Two helices of the bacterial nitrogen regulatory protein P-II posed a mixed chemical problem: oily side chains lay among acids and an arginine, with histidines in the adjoining loops. Any partner covering such a surface has to compensate for the water it strips from polar groups.

The target sequence was: MNEIKLHPLKKLEIILQGEHREFATDLLDRAGVKGYTIIGNLSGKGAHGMYEGHLMFNEDDVLIMIIAAVPPSLFDSLLEGFLPFFEAHSGVILVSDIQVGRLVKFMG

The 82-residue starting minibinder was: DELVELTVVVKLRGNDDNLELEGPSEEIIDDLIVVLYAYPNFLFIFVYDEDGEFLAMFTFLIEGFEDDEEETETFTITVRVR

Predicted structure:
């Protein structure tokens, strides 16, 4: 009955300007995150915070989303690393509790 | 788990709109690997155990640097070691 195995992880959806892509992926890499997916060329609206995203013309000027499923053990450190950055730059981290079916891809 | 307090001494230089490290970006303190990473106006301190496994990341806003200004900053961080 328990042949399907799902693994609990935290999903991070990190929305920021494309010019900070390498900064964000550097932090994830240094914290041991094994994989993430980047969705580019986003548009959106915030309370003036994400305004520039829908007016941009190149990769550095557009909003991107970085999606990573991370072990709960890494979550607090990653959040503490990113939150101060968003005090000075536009962006947001969306967090959800998820279950994944292929754990090896997200852990080592 | 135990808590370890580290004192990290960092030498920084302002360069126009950037913050740069002056000196080593990696050192060993109390058998922990401490890695420094500068990004405009921020210093990140990464701590790994002796096996290279990630333990913690600390973020500090650094402001007030003039062009070509060099300063030594001291940071006290507390790391949980497994």
């Amino acid at each position: 009955m328990n042949e399907i195995k799902l693994h609990p992880l935290k999903k991070l959806e990190i929305i920021l300007q494309g010019e900070h892509r390498e900064f964000a992926t550097d932090l994830l890499d240094r914290a041991g995150v094994k994989g993430y997916t980047i969705i580019g060329n986003l548009s959106g609206k915030g309370a003036h915070g994400m305004y520039e995203g829908h007016l941009m013309f190149n990769e550095d000027d557009v909003l991107i989303m970085i999606i990573a499923a991370v072990p709960p053990s890494l979550f607090d450190s990653l959040l503490e690393g990113f939150l101060p950055f968003f005090e000075a730059h536009s962006g947001v981290i969306l967090v959800s509790d998820i279950q994944v079916g292929r754990l090896v891809k997200f852990m080592g | 788990d135990e808590l370890v307090e580290l004192t990290v001494v960092v030498k920084l230089r302002g360069n126009d709109d950037n913050l740069e490290l002056e000196g080593p970006s990696e050192e060993i303190i109390d058998d922990l690997i401490v890695v420094l990473y500068a990004y405009p106006n921020f210093l990140f301190i990464f701590v790994y155990d002796e096996d290279g496994e990630f333990l913690a990341m600390f973020t500090f806003l650094i402001e007030g640097f003039e062009d070509d200004e060099e300063e030594t900053e001291t940071f006290t961080i507390t790391v949980r070691v497994r």

Every structure here, and every gain, loss or tie, was computed rather than measured. Each candidate was built on the baseline, the best design so far, and its replacements were kept only if it improved on that baseline.

## Candidate 1

Y48W/F54D replaced binder Tyr48, which hydrogen-bonded to the backbone of target Arg30, and Phe54, which lay against target Ala31, Leu74 and Ser77. Should the binder carry both, the prediction ran, affinity would fall sharply. No reliable binding arrangement emerged, perhaps partly because aspartate brought charge to a largely oily patch.

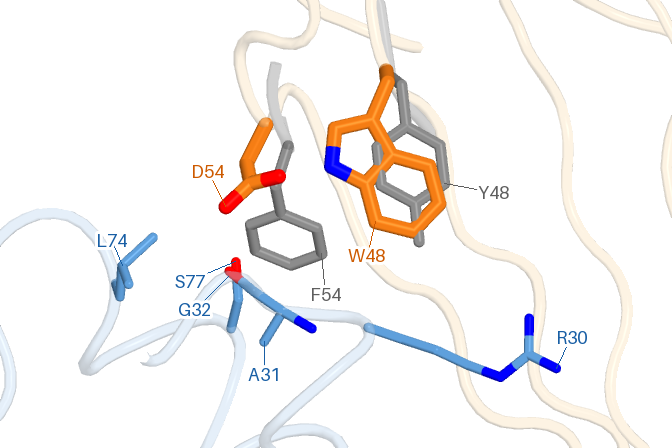
F54D and Y48W are shown near target Arg30, Ala31 and Leu74, with old side chains gray, new ones orange and target residues blue. Dashes in these pictures mark polar contacts in a single prediction; the text counts only contacts that most of the models share.

## Candidate 2

Y37R/F44Y/M57Q altered binder residues that all touched target Leu27, with Tyr37 also hydrogen-bonding to target Asp26. The prediction to note was much weaker affinity. The binder's placement became uncertain, possibly because the polar replacements covered that leucine poorly.

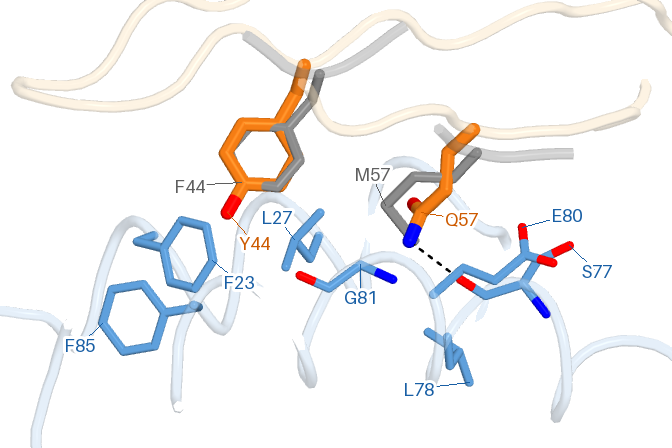
M57Q and F44Y appear beside target Phe23, Leu27 and Gly81.

## Candidate 3

F42T/F46I removed the binder's Phe42 ring from target Pro84, Phe85 and Ala88, and its Phe46 ring from target Leu27 and Arg30. Relative to the baseline, this made a roughly equivalent predicted binder, which was not kept.

Thr42 only grazed target His89, and Ile46 still met target Arg30, though binder Tyr37 no longer rested on that arginine. A new hydrogen bond from the binder's Leu55 backbone to target Ser77 may have offset the losses.

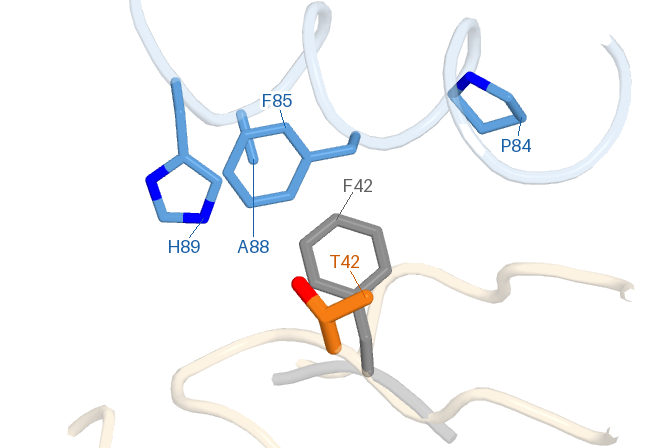
F42T is shown with target Pro84, Phe85, Ala88 and His89.

## Candidate 4

Y39N/F44L/M57Q changed binder Tyr39, hydrogen-bonded to target His20, along with Phe44 and Met57, both against target Leu27. There was reason to expect far weaker binding. No dependable complex emerged, suggesting that smaller or more polar side chains left the hydrophobic center poorly filled.

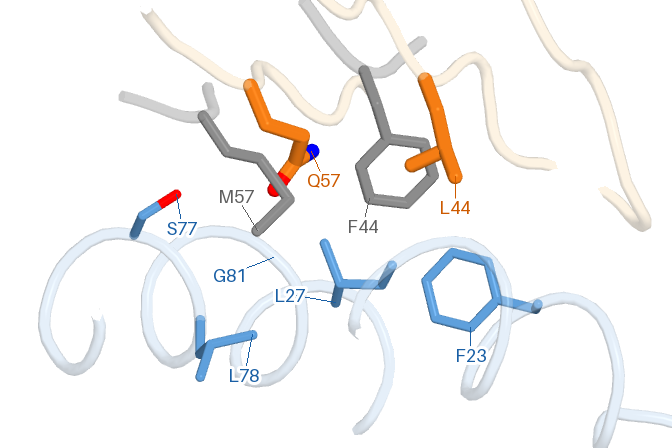
M57Q and F44L appear near target Phe23, Leu27 and Leu78.

## Candidate 5

Y39F/F44W/F46Y exchanged the binder's rings over target His20, Phe23 and Leu27 for other aromatics. Introducing them greatly decreased predicted affinity. With no trustworthy placement the cause stayed open, but aromatic character alone seemed insufficient.

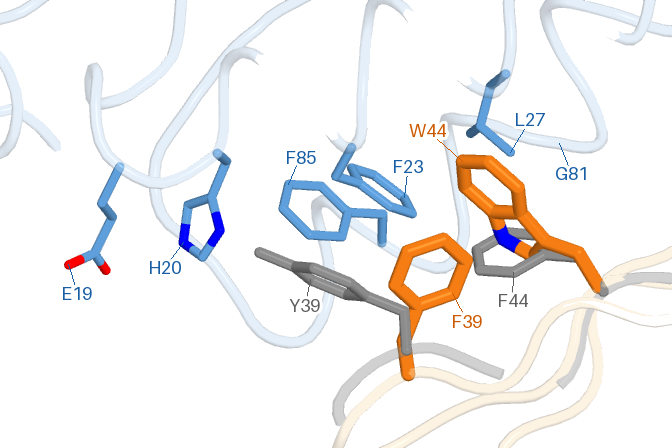
F44W and Y39F are overlaid on the earlier design's pose near target His20, Phe23 and Leu27.

## Candidate 6

Y39M/F54A replaced binder Tyr39, on target His20, Phe23 and Phe85, and binder Phe54, on target Ala31, Leu74 and Ser77. A binder carrying both was predicted to lose much of its affinity. It found no convincing position, plausibly because both ends of the interface had lost a ring.

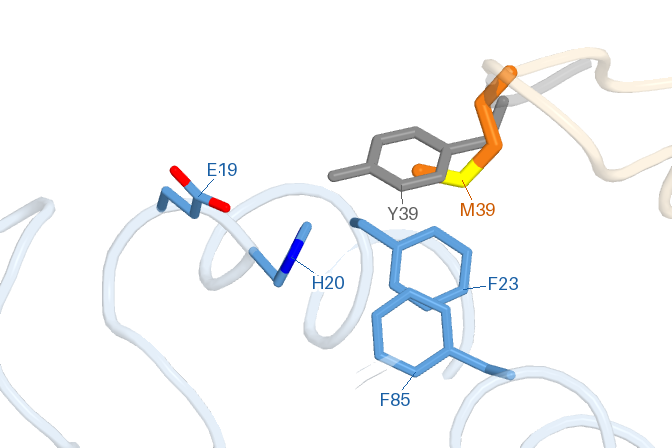
Y39M is superimposed on the earlier design's pose beside target His20, Phe23 and Phe85.

## Candidate 7

F44L/F46Y/F54N replaced binder phenylalanines that together stretched from target Phe23 across Leu27 to Leu74. Of note, computed affinity weakened severely. The complex was unresolved, so reduced hydrophobic coverage remained only a possible cause.

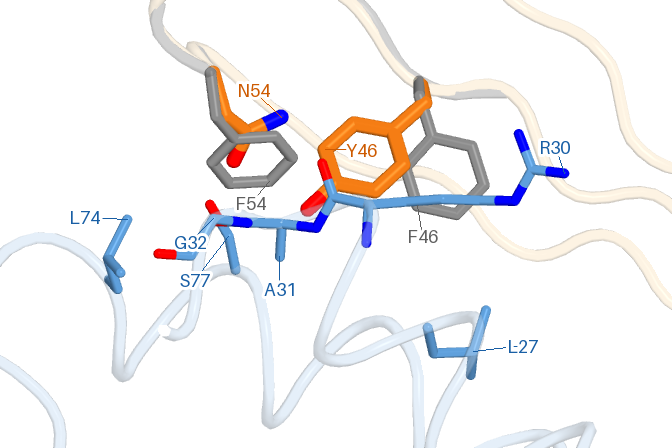
F46Y and F54N are laid onto the earlier design's pose near target Leu27, Arg30 and Leu74.

## Candidate 8

F44Q/F46A/Y48L changed a row of binder rings facing target Phe23, Leu27 and Arg30. Relative to the baseline, it made a far poorer predicted binder. No credible arrangement appeared, probably reflecting lost ring surface and leucine's inability to supply the tyrosine's hydrogen bond.

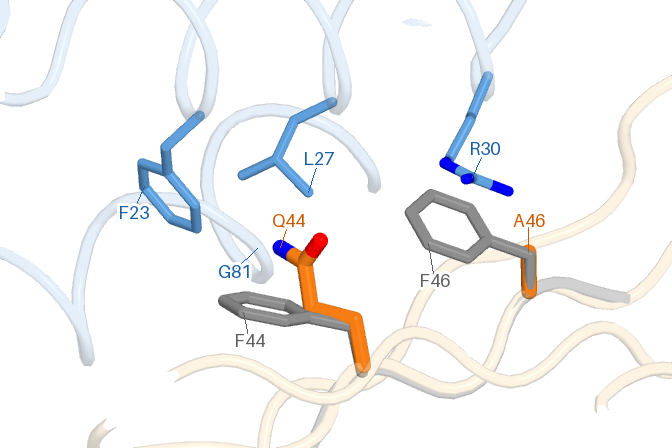
F44Q and F46A are overlaid on the earlier design's pose beside target Phe23, Leu27 and Arg30.

## Candidate 9

Y39F/M57K/T59D replaced binder Tyr39 and Thr59, hydrogen-bonded respectively to target His20 and the Gly81 backbone, and binder Met57, against target Leu27 and Leu78. Much weaker binding was to be expected. The geometry was uncertain, though burying new charges near oily residues was a likely cost.

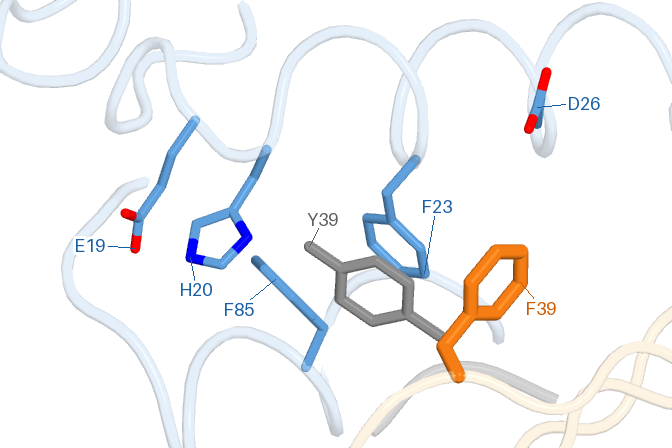
Y39F is placed on the earlier design's pose near target His20, Phe23 and Phe85.

## Candidate 10

P40E/M57I changed binder Pro40, a loop residue without lasting target contact, and Met57, which reached target Leu27, Leu78 and Gly81. Introducing the pair greatly increased predicted affinity, and it became the baseline.

Glu40 hydrogen-bonded to target His89, while Ile57 settled against target Ser77 and Gly81. The added polar contact and isoleucine's preference for strands may both have helped, but their contributions were not separated.

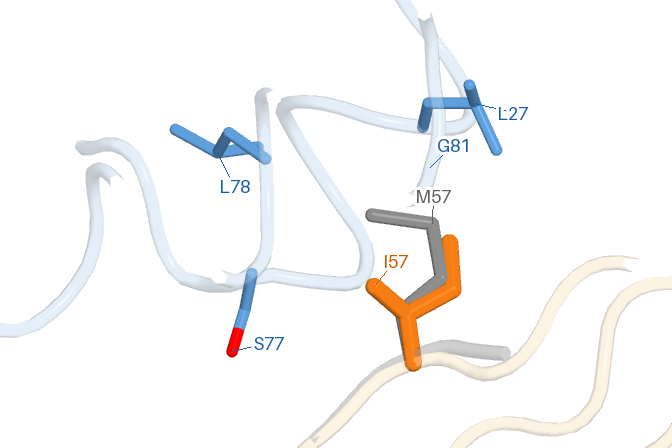
M57I is shown with target Leu27, Ser77, Leu78 and Gly81.

## Candidate 11

Y37L/F44Y/G52D replaced binder Tyr37, spanning target Phe23, Asp26, Leu27 and Arg30, binder Phe44, on target Phe23 and Leu27, and a loop glycine with no stable target partner. Should the binder carry these, its affinity was expected to fall.

Leu37 merely brushed target Asp26 and Arg30, Tyr44 met target Phe23, and Asp52 remained unengaged. Binder Thr59 lost its hydrogen bond to target Gly81. Thinner coverage at position 37 seemed a likely contributor.

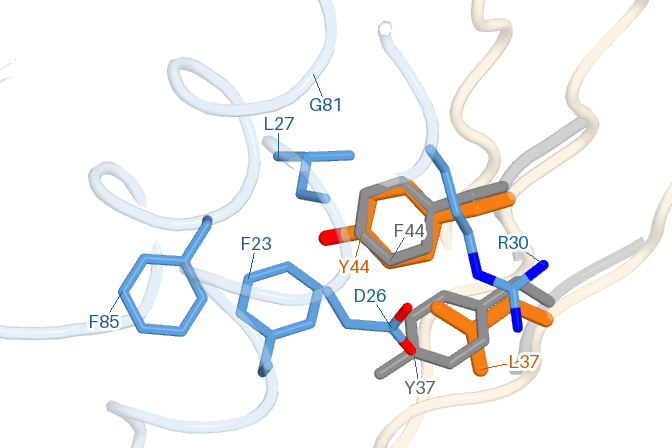
Y37L and F44Y appear with target Phe23, Asp26, Leu27 and Arg30.

## Candidate 12

Y37L/F44Y changed the same binder rings over target Phe23 and Leu27, leaving the glycine alone. The result to note was again weaker predicted affinity. Tyr44 now also reached target Gly81, but Leu37 still made scant contact and offered no hydrogen bond to target Asp26. The previous decline evidently had not required G52D.

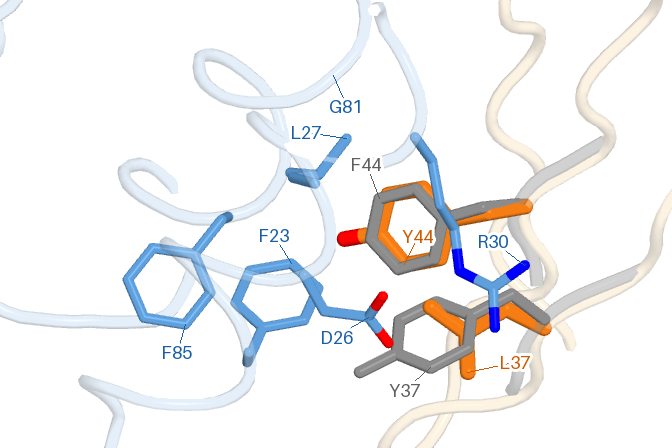
Y37L and F44Y are shown near target Phe23, Asp26 and Gly81.

## Candidate 13

Y37L/F42L replaced binder Tyr37, the partner of target Asp26, and Phe42, on target Pro84, Phe85 and Ala88. Against the baseline, this was a poorer predicted binder. Leu42 kept target Pro84 and Phe85, while Leu37 again hardly reached the helix. Suspicion fell on the recurring Y37L, although it was never tested alone.

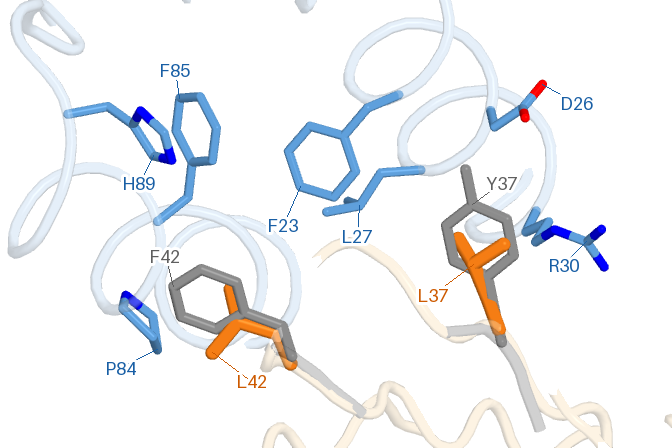
Y37L and F42L appear beside target Asp26, Arg30, Pro84 and Phe85.

## Candidate 14

Y39N/I57M/T72V changed binder Tyr39, on target His20, Phe23 and Phe85, binder Ile57, on target Ser77 and Gly81, and binder Thr72, which had no persistent target contact. There were grounds to expect far weaker binding.

Asn39 retained only target Phe23, Met57 recovered its original contacts, and Val72 gained none. Losing the tyrosine's ring and hydrogen bond probably mattered, though giving up isoleucine may have too.

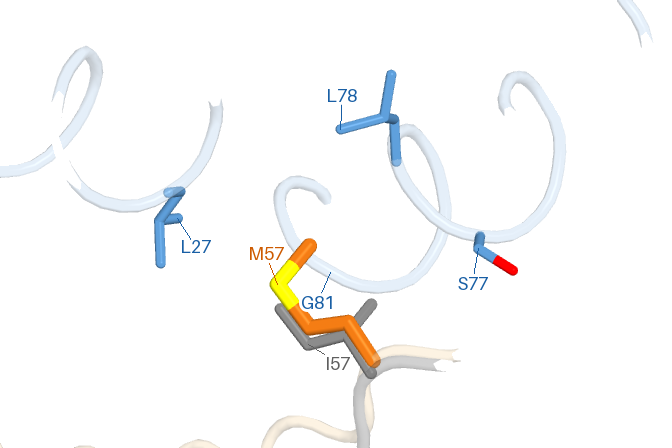
I57M is shown among target Leu27, Ser77, Leu78 and Gly81.

## Candidate 15

V35S/F42L/F44Y replaced binder Val35, which grazed target Arg30, binder Phe42, on target Pro84, Phe85 and Ala88, and binder Phe44, on target Phe23 and Leu27. Introducing them increased predicted affinity, and all three entered the baseline.

Ser35 hydrogen-bonded to target Arg30, and Leu42 held target Pro84 and Phe85. Tyr44 kept its ring contacts and bonded to the target's Gly81 backbone, while binder Thr59 switched to the backbone of target Glu80. The added hydroxyls plausibly helped by finding partners. Both F42L and F44Y had appeared in poorer candidates alongside Y37L, so context seemed important.

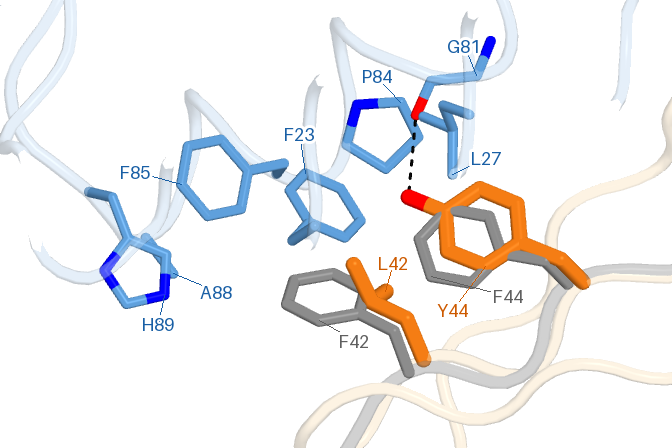
F44Y and F42L appear with target Phe23, Gly81, Pro84 and Phe85.

## Candidate 16

Y37E/T59I replaced the binder's hydrogen-bond partners for target Asp26 and the Glu80 backbone. Were the binder to carry both, its computed affinity would drop steeply.

Glu37 formed a salt bridge with target Arg30 but sat close to the target's negative Asp26. Ile59 met target Phe23, Gly81 and Pro84, and binder Tyr44 lost its hydrogen bond. Repulsion and lost polar contacts apparently outweighed the gains.

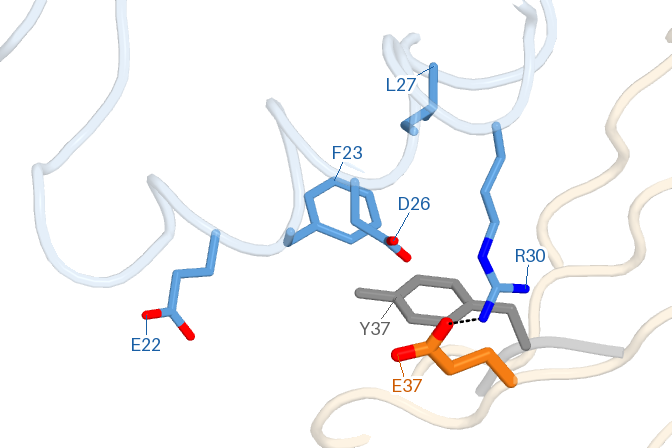
Y37E is shown near target Phe23, Asp26 and Arg30.

## Candidate 17

Y48W/F54L changed binder Tyr48, bonded to the target's Arg30 backbone, and Phe54, on target Ala31, Leu74 and Ser77. The point to note was a large loss of predicted affinity.

Trp48 lay on target Arg30 and Ala31 without that bond, Leu54 missed target Ser77, and binder Ser35 lost its bond to the arginine. This edge seemed to need a particular shape and polarity as well as oily bulk.

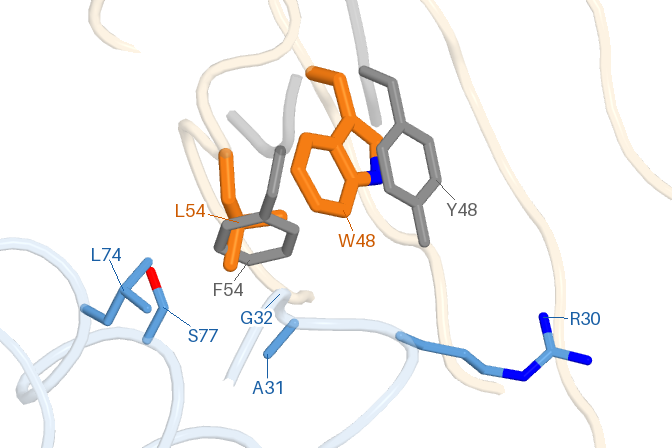
F54L and Y48W appear beside target Arg30, Ala31, Leu74 and Ser77.

## Candidate 18

L42Y/Y48R replaced binder Leu42, on target Pro84 and Phe85, and Tyr48, which both leaned on and bonded to target Arg30. Relative to the baseline, the modelled binder was far poorer.

Tyr42 kept only target Pro84. Arg48 preserved the backbone bond without the packing, while binder Ser35 and Thr59 lost their hydrogen bonds. Placing one arginine near another may also have been costly.

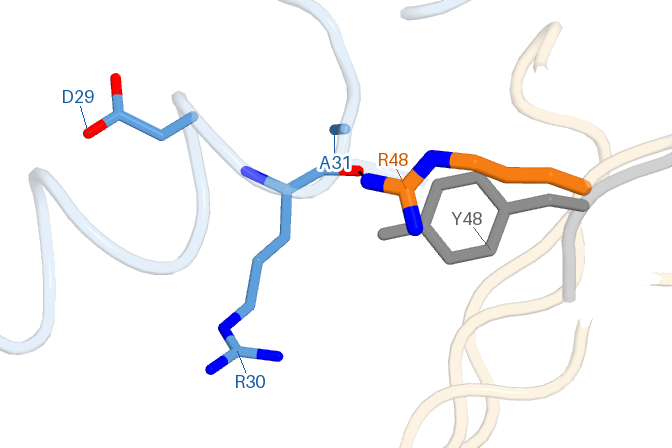
Y48R is shown with target Asp29, Arg30 and Ala31.

## Candidate 19

E40Q/L42F/A56S changed binder Glu40, bonded to target His89, binder Leu42, on target Pro84 and Phe85, and binder Ala56, which skimmed target Ser77. There was reason to expect weaker binding. Yet Gln40 kept the bond, Phe42 added target Ala88, and Ser56 still skimmed the serine. The contacts did not explain the decline.

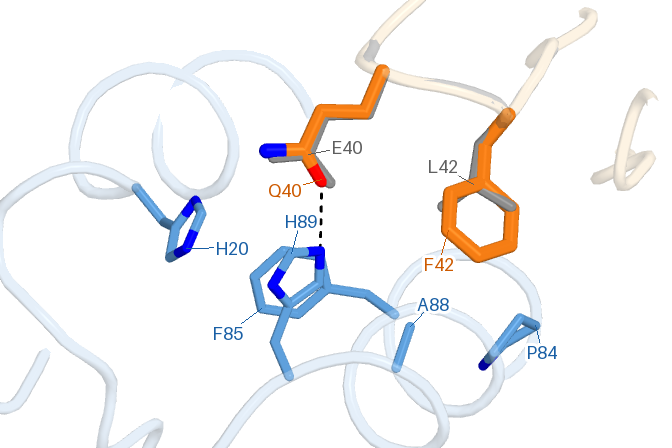
L42F and E40Q appear near target Pro84, Phe85, Ala88 and His89.

## The resulting design

The best design was candidate 15, carrying V35S/P40E/F42L/F44Y/M57I. It had a confidently modelled interface and was predicted to bind far better than the start.

Its sequence was: DELVELTVVVKLRGNDDNLELEGPSEEIIDDLIVSLYAYENLLYIFVYDEDGEFLAIFTFLIEGFEDDEEETETFTITVRVR

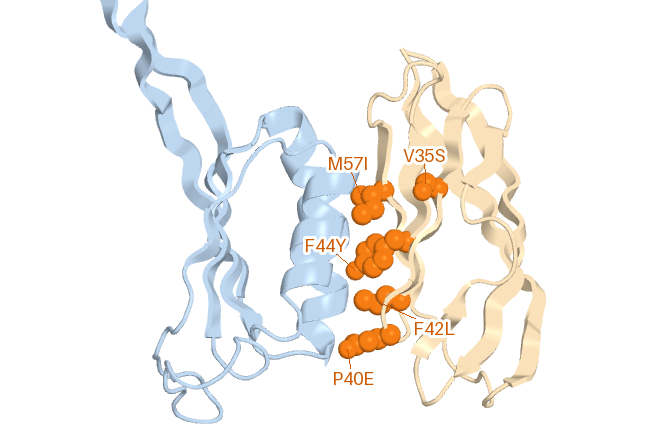
The whole final complex shows the target in pale blue and the binder in pale orange, with side chains that differ from the start as orange spheres.

The predictions favored a sheet that covered the target's oily helices with rings and met nearby polar groups with hydroxyls. Binder Tyr37 and Tyr39 lay on target Phe23 while bonding to target Asp26 and His20, respectively. Binder Tyr48 held the target's Arg30 backbone, and binder Phe54 covered target Ala31 and Leu74. Every candidate that replaced any of these fared worse, although replacements always came in groups.

Around them, the favored binder had Ser35 for target Arg30, Glu40 for target His89, and Tyr44 and Thr59 for the target backbone at Gly81 and Glu80. It kept hydrophobic side chains at Leu42, Phe46 and Ile57, though the rings at 42 and 46 had been dispensable in one candidate. The predictions argued against combinations that put charge on the oily patches, set like charges beside target Asp26 or Arg30, or traded a hydrogen-bonding tyrosine for bulk alone.